The target is a HEPN domain-containing protein from Butyrivibrio.

Target sequence: MKKNGFCTFYKNLYFGKTVKRHSLVKWKLYHGSGQFTIFCLVRAMNENDQLEIIHSAFLKQAYYREHPAYIYGIAGSYEEALDMVVDISNRACEAGMEGQLIEYLDKNA

Starting minibinder: SVREARREILREIFGPVGSSRDRPPIEFTLAELRDLMREFFAEQGVPPMSDDELAAEARALGVRIRRPN

A model of the two together, with the target as the first chain:
């Protein structure tokens, strides 16, 4: 019956430029396999909150099997994840949605 | 040193996110934490930590270690 993975992915998933083998990285995240350099931009557990950056290892917690993380972006370092958030913020601002990152991302799905 | 390398690995994983507002606390049994960290230590080519050292270092980074049940 069950066999849920640890996460699901935004349709227009962002990848940091240092991330290679996109399908393999996604497969590992779905199955909760740790990847030392991989950080994820996830929807906060409280839907009124913002994007959060977590290390891929956090997905191995049992919580995420029952509450899969919703991933908007995959980065190859914490700094690359921060850069990705800045990029998304700039795009949201250009679209007149300053400070509304989740709404912006979901509208553009 | 090996000790410093292992501490740096722990900081890389738990350090940045330890200041985030994760809804559930970051929580593992000691065995879960050991198995998780064994993968990362092996990936980085360093020997594993003792259970006592791992528990102490992880708690310092905001990880809660619960009793197995």
């Amino acid at each position: 019956m069950k066999k849920n993975g640890f996460c699901t992915f935004y349709k227009n998933l962002y990848f940091g430029k240092t991330v290679k083998r996109h399908s393999l990285v996604k497969w590992k995240l779905y199955h909760g396999s740790g990847q030392f350099t991989i950080f994820c931009l996830v929807r906060a557990m409280n839907e009124n909150d913002q994007l959060e950056i977590i290390h891929s290892a956090f997905l191995k917690q049992a919580y995420y099997r029952e509450h899969p993380a919703y991933i908007y972006g995959i980065a190859g370092s914490y700094e690359e994840a921060l850069d990705m958030v800045v990029d998304i913020s700039n795009r949201a601002c250009e679209a007149g949605m300053e400070g509304q990152l989740i709404e912006y991302l979901d509208k553009n799905a | 040193s090996v000790r410093e390398a292992r501490r740096e690995i722990l900081r890389e994983i738990f350090g940045p996110v330890g200041s985030s507002r994760d809804r559930p606390p970051i929580e593992f049994t000691l065995a879960e934490l050991r198995d998780l960290m064994r993968e990362f230590f092996a990936e980085q080519g360093v020997p594993p930590m003792s259970d006592d050292e791992l528990a102490a270092e992880a708690r310092a980074l905001g990880v809660r270690i619960r009793r197995p049940n």

No experiment stands behind these structures or binding outcomes; all are computed predictions.

Arginine in place of the binder's Pro16: good idea or bad idea for binding?

Result: Good idea; predicted affinity rises. The starting design has no reliable placement on the target, whereas here Arg16 lies against target Phe39 and Tyr78 and forms a salt bridge with Glu79. Its long, positively tipped side chain plausibly suits aromatic rings beside an acid, and removing proline may also help the first helix. This variant becomes the template for further mutations.

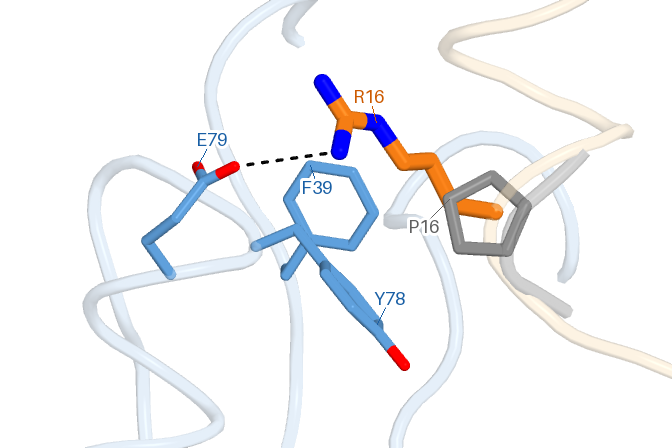
Arginine in place of Pro16, with the old side chain gray, the new one orange, and target Phe39, Tyr78 and Glu79 blue. The close-ups each come from a single predicted structure, whose polar contacts are dashed; the text counts only contacts that most of the models share.

Does the variant with threonine in place of Arg16 and proline in place of Arg66 show enhanced affinity over the template?

Result: No, predicted affinity is greatly diminished, and no clear binding mode remains. Threonine probably cannot match Arg16's reach to target Glu79. Binder Arg66 only grazes target Ala62, but proline could disrupt its strand, so either mutation may be responsible.

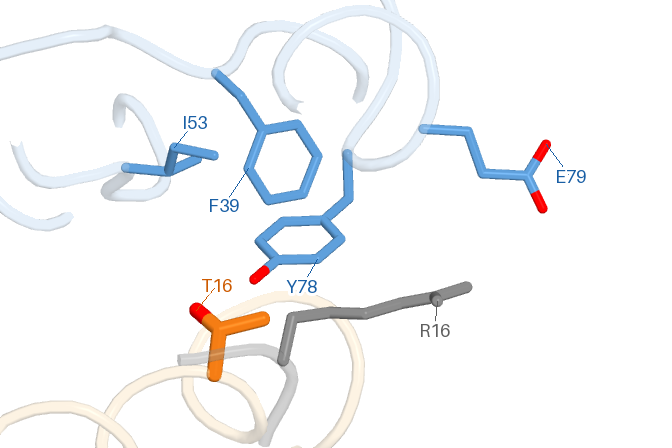
Threonine in place of Arg16, with target Phe39, Ile53, Tyr78 and Glu79.

True or false: methionine in place of Ile13, with histidine in place of Asp22, would cost the binder some binding.

Result: True, predicted binding drops. Met13 keeps isoleucine's contacts with target Phe36 and His55. His22, however, only brushes target Glu52, giving up aspartate's hydrogen bonds to target Asn48 and the Met45 backbone. Binder Arg21 also loses its bond to target Asn46, suggesting a loosened loop.

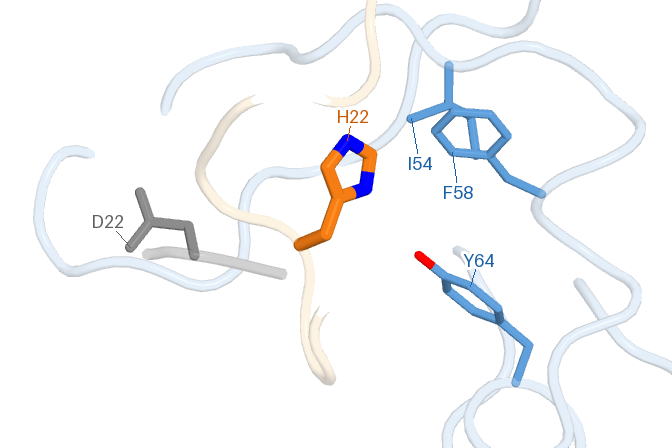
Histidine in place of Asp22, the old binder overlaid on the new pose, with target Ile54, Phe58 and Tyr64.

Does leucine in place of Ile13 cost us anything in binding?

Result: Yes, predicted binding falls sharply. Ile13 rests against target Phe36 and His55, but with leucine the binder has no dependable pose. The two side chains differ only in where they branch, so shape appears to matter here beyond hydrophobicity.

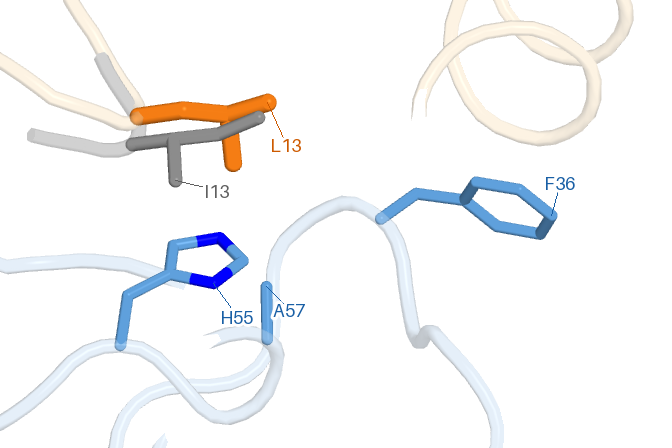
Leucine in place of Ile13, with target Phe36, His55 and Ala57.

Valine in place of Ile13, proline in place of Arg16 and valine in place of Ile26: good idea or bad?

Result: Bad idea; predicted binding drops. Val13 still meets target Phe36 and His55, and Val26 still meets target Phe58. Pro16 touches target Phe39 and Tyr78 but cannot pair with Glu79, and the binder's loop loses hydrogen bonds to target Met45, Asn46 and Asn48. These polar losses may explain the decline.

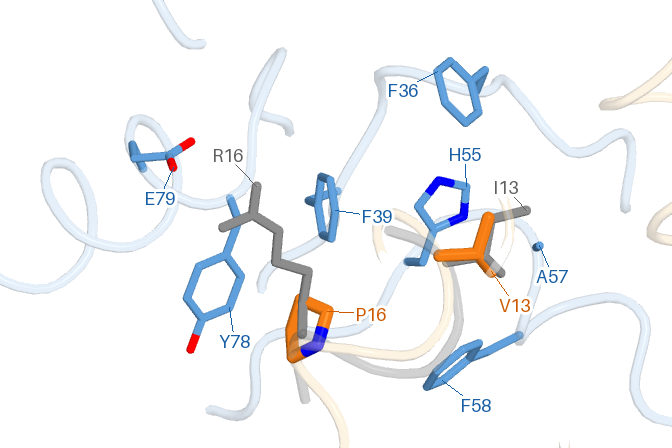
Valine in place of Ile13 and proline in place of Arg16, with target Phe36, Phe39, His55, Tyr78 and Glu79.

Is affinity enhanced by threonine in place of Asp22 and tyrosine in place of Gln44?

Result: No, predicted affinity is diminished. In the template, Asp22 bonds to target Met45 and Asn48, and Gln44 leans on target Phe36. The variant's placement is too uncertain for contacts to explain the loss.

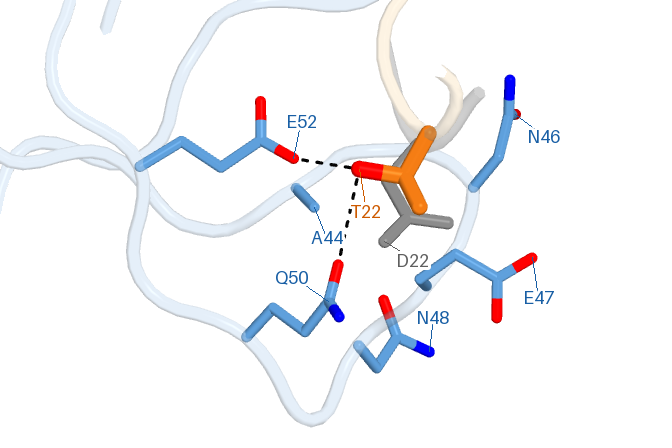
Threonine in place of Asp22, with target Asn46, Asn48, Gln50 and Glu52.

True or false: valine in place of Glu12, asparagine in place of Asp22 and arginine in place of Leu30 would cost some binding.

Result: False; the variant gains predicted binding and becomes the template. Asp22 sits near target Glu52, acid against acid. Neutral Asn22 instead hydrogen-bonds to target Glu52 and Gln50 while keeping the backbone bond to Met45. Relief of repulsion is a plausible cause, though no mutation is isolated. Val12 offers target Phe36 a more hydrophobic neighbor, and binder position 30 makes no lasting target contact either way.

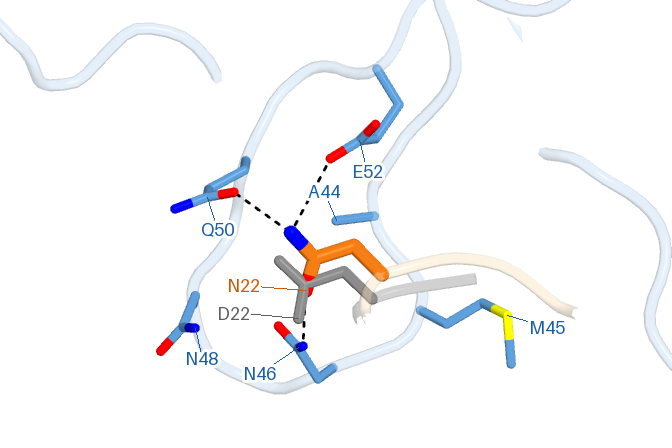
Asparagine in place of Asp22, with target Ala44, Met45, Gln50 and Glu52.

Do valine in place of Ile13, valine in place of Ile26 and glutamine in place of Glu39 cost us anything?

Result: No, predicted binding improves, and all three enter the template. The valines preserve contact with target Phe36, His55 and Phe58, while Gln39 trades a salt bridge with target Lys60 for a hydrogen bond to the target's Gly34 backbone. Both valines also appear in the weaker Pro16 variant, so the surrounding sequence seems to matter. Binder Arg16 loses its bridge to target Glu79, which therefore looks dispensable.

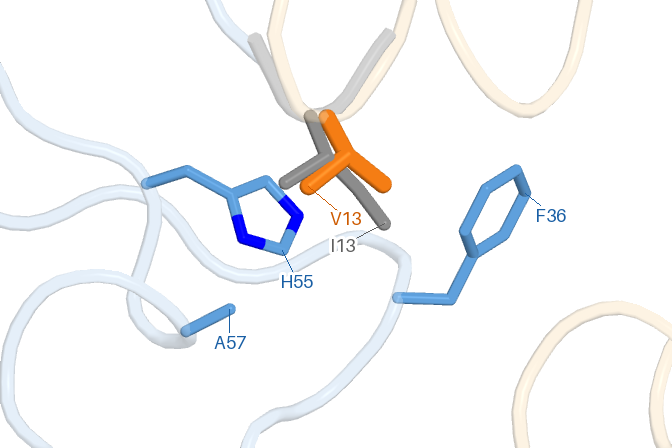
Valine in place of Ile13, with target Phe36, His55 and Ala57.

Isoleucine in place of Asn22, leucine in place of Gln39 and tryptophan in place of Glu43: good idea or bad?

Result: Bad idea; computed binding weakens. Asn22, which in this template hydrogen-bonds to target Tyr64, gives way to nonpolar contact with target Ile54 and Phe58. Leu39 loses the bond to target Gly34, and Trp43, like the glutamate before it, hardly reaches the target. Added hydrophobicity apparently cannot replace those hydrogen bonds.

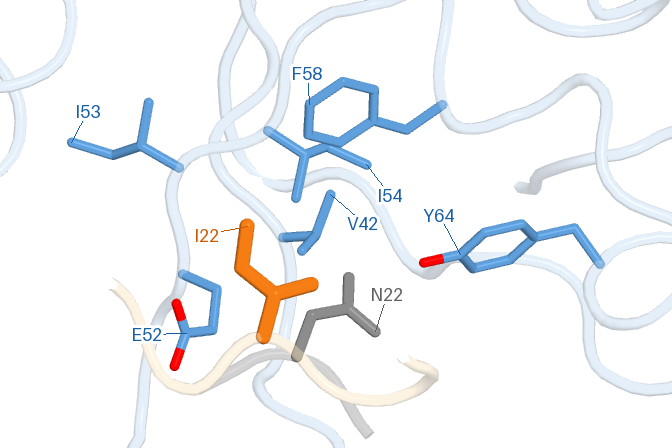
Isoleucine in place of Asn22, with target Glu52, Ile54, Phe58 and Tyr64.

Does the variant with isoleucine in place of Val13 and tryptophan in place of Phe40 show enhanced affinity?

Result: No, modelled affinity is diminished. Ile13 keeps valine's partners. Trp40 still covers target Gly34, Gln35 and Phe36 but exchanges His55 for Ala57. Binder Gln39 and Gln44 lose their holds on target Gly34 and Phe36, suggesting that the larger ring displaces the second helix.

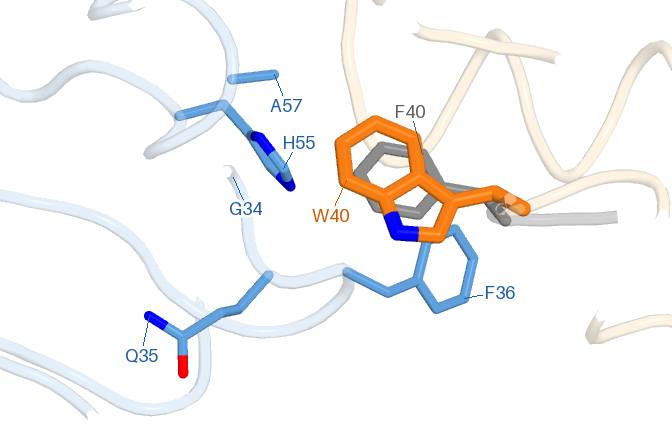
Tryptophan in place of Phe40, with target Gly34, Gln35, Phe36, His55 and Ala57.

True or false: aspartate in place of Pro24 and phenylalanine in place of Gln39 would cost some binding.

Result: True, some predicted binding is lost. Pro24 sits against target Tyr63 and Tyr64; Asp24 instead hydrogen-bonds to target Met45 and Asn46 but brings negative charge near Glu52. Phe39 merely skims target Gly34. Repulsion and the missing glutamine bond may outweigh the new contacts.

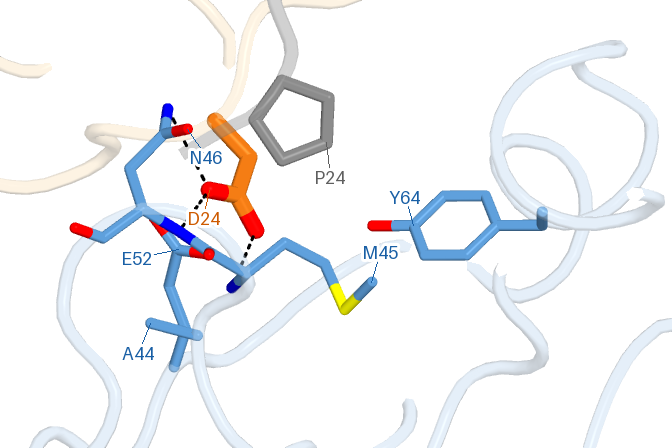
Aspartate in place of Pro24, the old binder overlaid on the new pose, with target Met45, Asn46, Glu52 and Tyr64.

Does glutamate in place of Val13 cost us anything?

Result: Yes, a great deal of predicted binding, and no convincing pose survives. Valine nestles against target Phe36 and His55, where a carboxylate would probably have to shed water with little compensation.

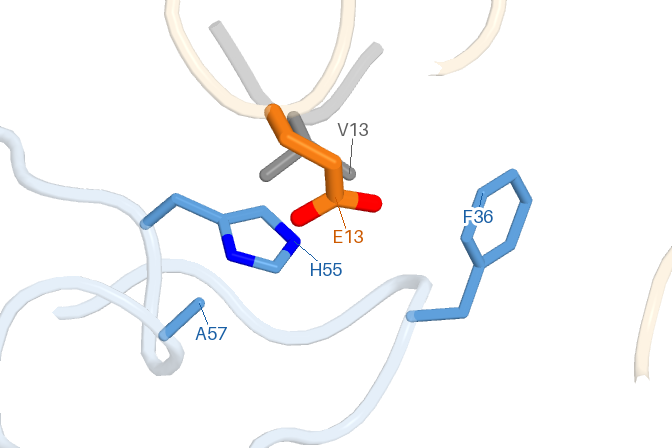
Glutamate in place of Val13, with target Phe36, His55 and Ala57.

Alanine in place of Pro25 and glutamate in place of Val26: good idea or bad?

Result: Bad idea; predicted binding drops steeply. Where proline only grazes target Gln61, Ala25 bonds to it through the backbone and also touches target Tyr64. But Glu26 scarcely meets target Phe58, valine's packing partner. Losing that hydrophobic contact is the likelier cause.

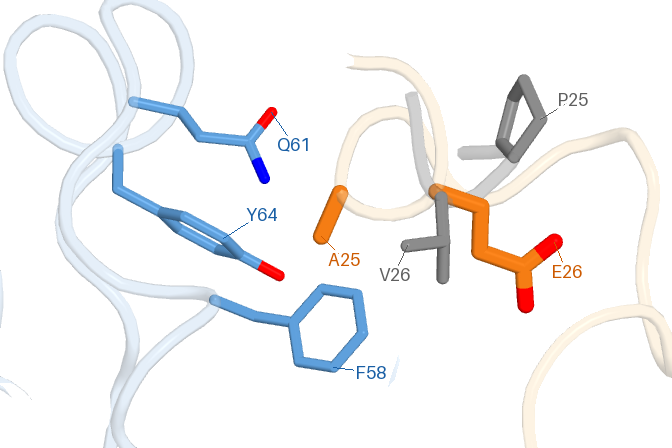
Alanine in place of Pro25 and glutamate in place of Val26, the old binder overlaid on the new pose, with target Phe58, Gln61 and Tyr64.

Is affinity enhanced by arginine in place of Val13, leucine in place of Val26 and asparagine in place of Phe40?

Result: No, predicted affinity is much diminished, and the binder cannot be reliably placed. Binder Val13 and Phe40 both cover target Phe36 and His55, a patch that probably suits charged or polar replacements poorly. Leucine's effect beside target Phe58 cannot be separated out.

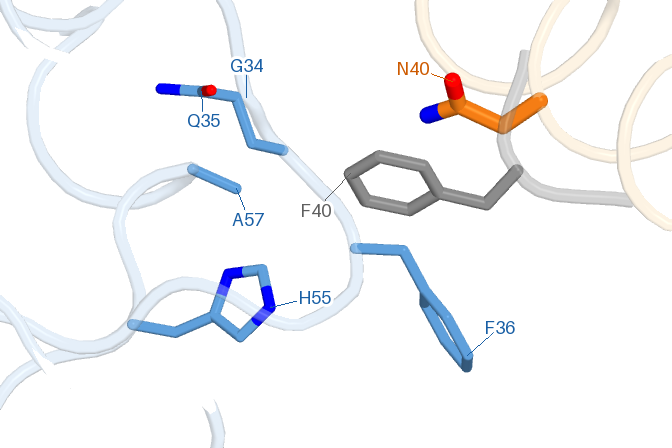
Asparagine in place of Phe40, overlaid on the template's pose, with target Gly34, Gln35, Phe36 and His55.

True or false: methionine in place of Phe14, serine in place of Phe40 and arginine in place of Gln44 would cost some binding.

Result: True, and the predicted loss is large, leaving no trustworthy pose. In the template, Phe14 meets target Phe58, while Phe40 and Gln44 meet target Phe36. Removing two aromatic rings likely strips away important packing.

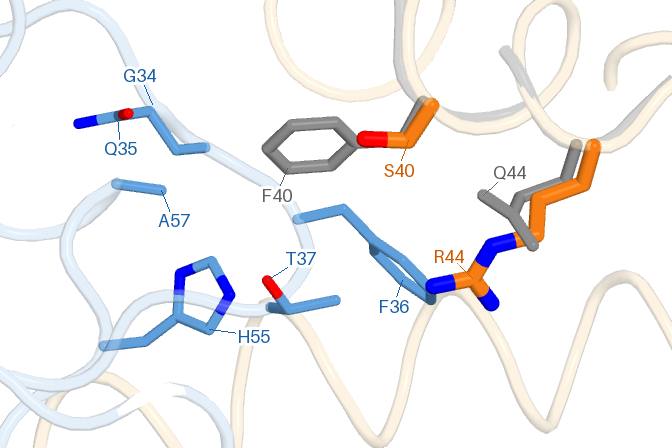
Serine in place of Phe40 and arginine in place of Gln44, overlaid on the template's pose, with target Gly34, Gln35, Phe36 and His55.

Do serine in place of Pro25 and threonine in place of Glu27 cost us anything?

Result: No, the variant gains predicted binding, and both mutations are kept. Local contacts do not explain why: binder position 25 still brushes target Gln61, and position 27 keeps its backbone bond to it. The benefit may be indirect, since binder Asn22 regains hydrogen bonds to target Met45 and Glu52.

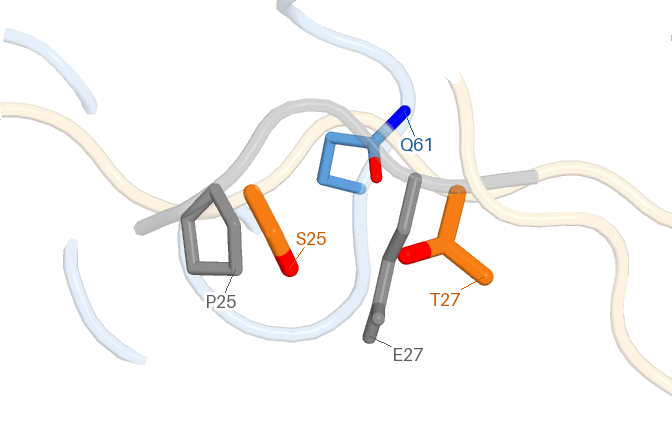
Serine in place of Pro25 and threonine in place of Glu27, with target Gln61.

That variant is the best overall, with a confidently modelled interface and far better predicted binding than the start. Its mutations give it Val12, Val13, Arg16, Asn22, Ser25, Val26, Thr27, Arg30 and Gln39.

Final sequence: SVREARREILRVVFGRVGSSRNRPSVTFTRAELRDLMRQFFAEQGVPPMSDDELAAEARALGVRIRRPN

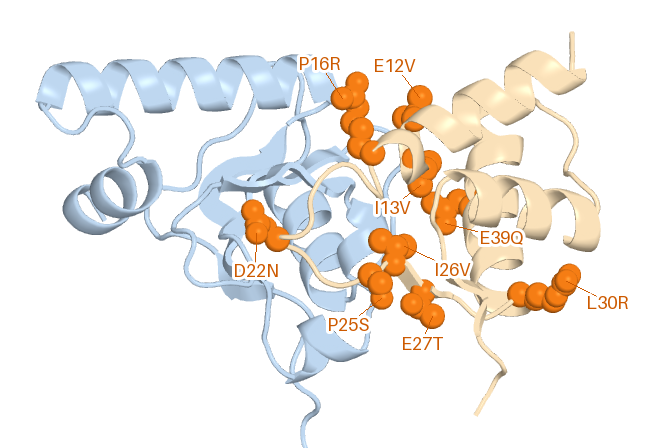
The final complex, with the target pale blue, the binder pale orange and side chains that differ from the start as orange spheres.

What, then, does this target want? The predictions favor well-fitted hydrophobic cover for its aromatic residues. Target Phe36 and His55 take a beta-branched valine or isoleucine at binder position 13 and phenylalanine at 40, with binder Ile9, Val12 and Gln44 also around Phe36. Target Phe58 takes the binder's nonpolar Phe14, Val17 and Val26. Binder Arg16 lies on target Tyr78, and binder Pro24 on target Tyr63 and Tyr64.

Around that core, the predictions favor neutral hydrogen-bonding side chains: binder Asn22 for the target's Met45 to Glu52 stretch, and binder Gln39 for the backbone of target Gly34. They most clearly disfavor leucine or glutamate at binder position 13. Variants with several mutations also argue against charge at 26, acids near target Glu52, hydrophobic replacements at 22 and 39, and either a bulkier ring or a small polar residue at 40.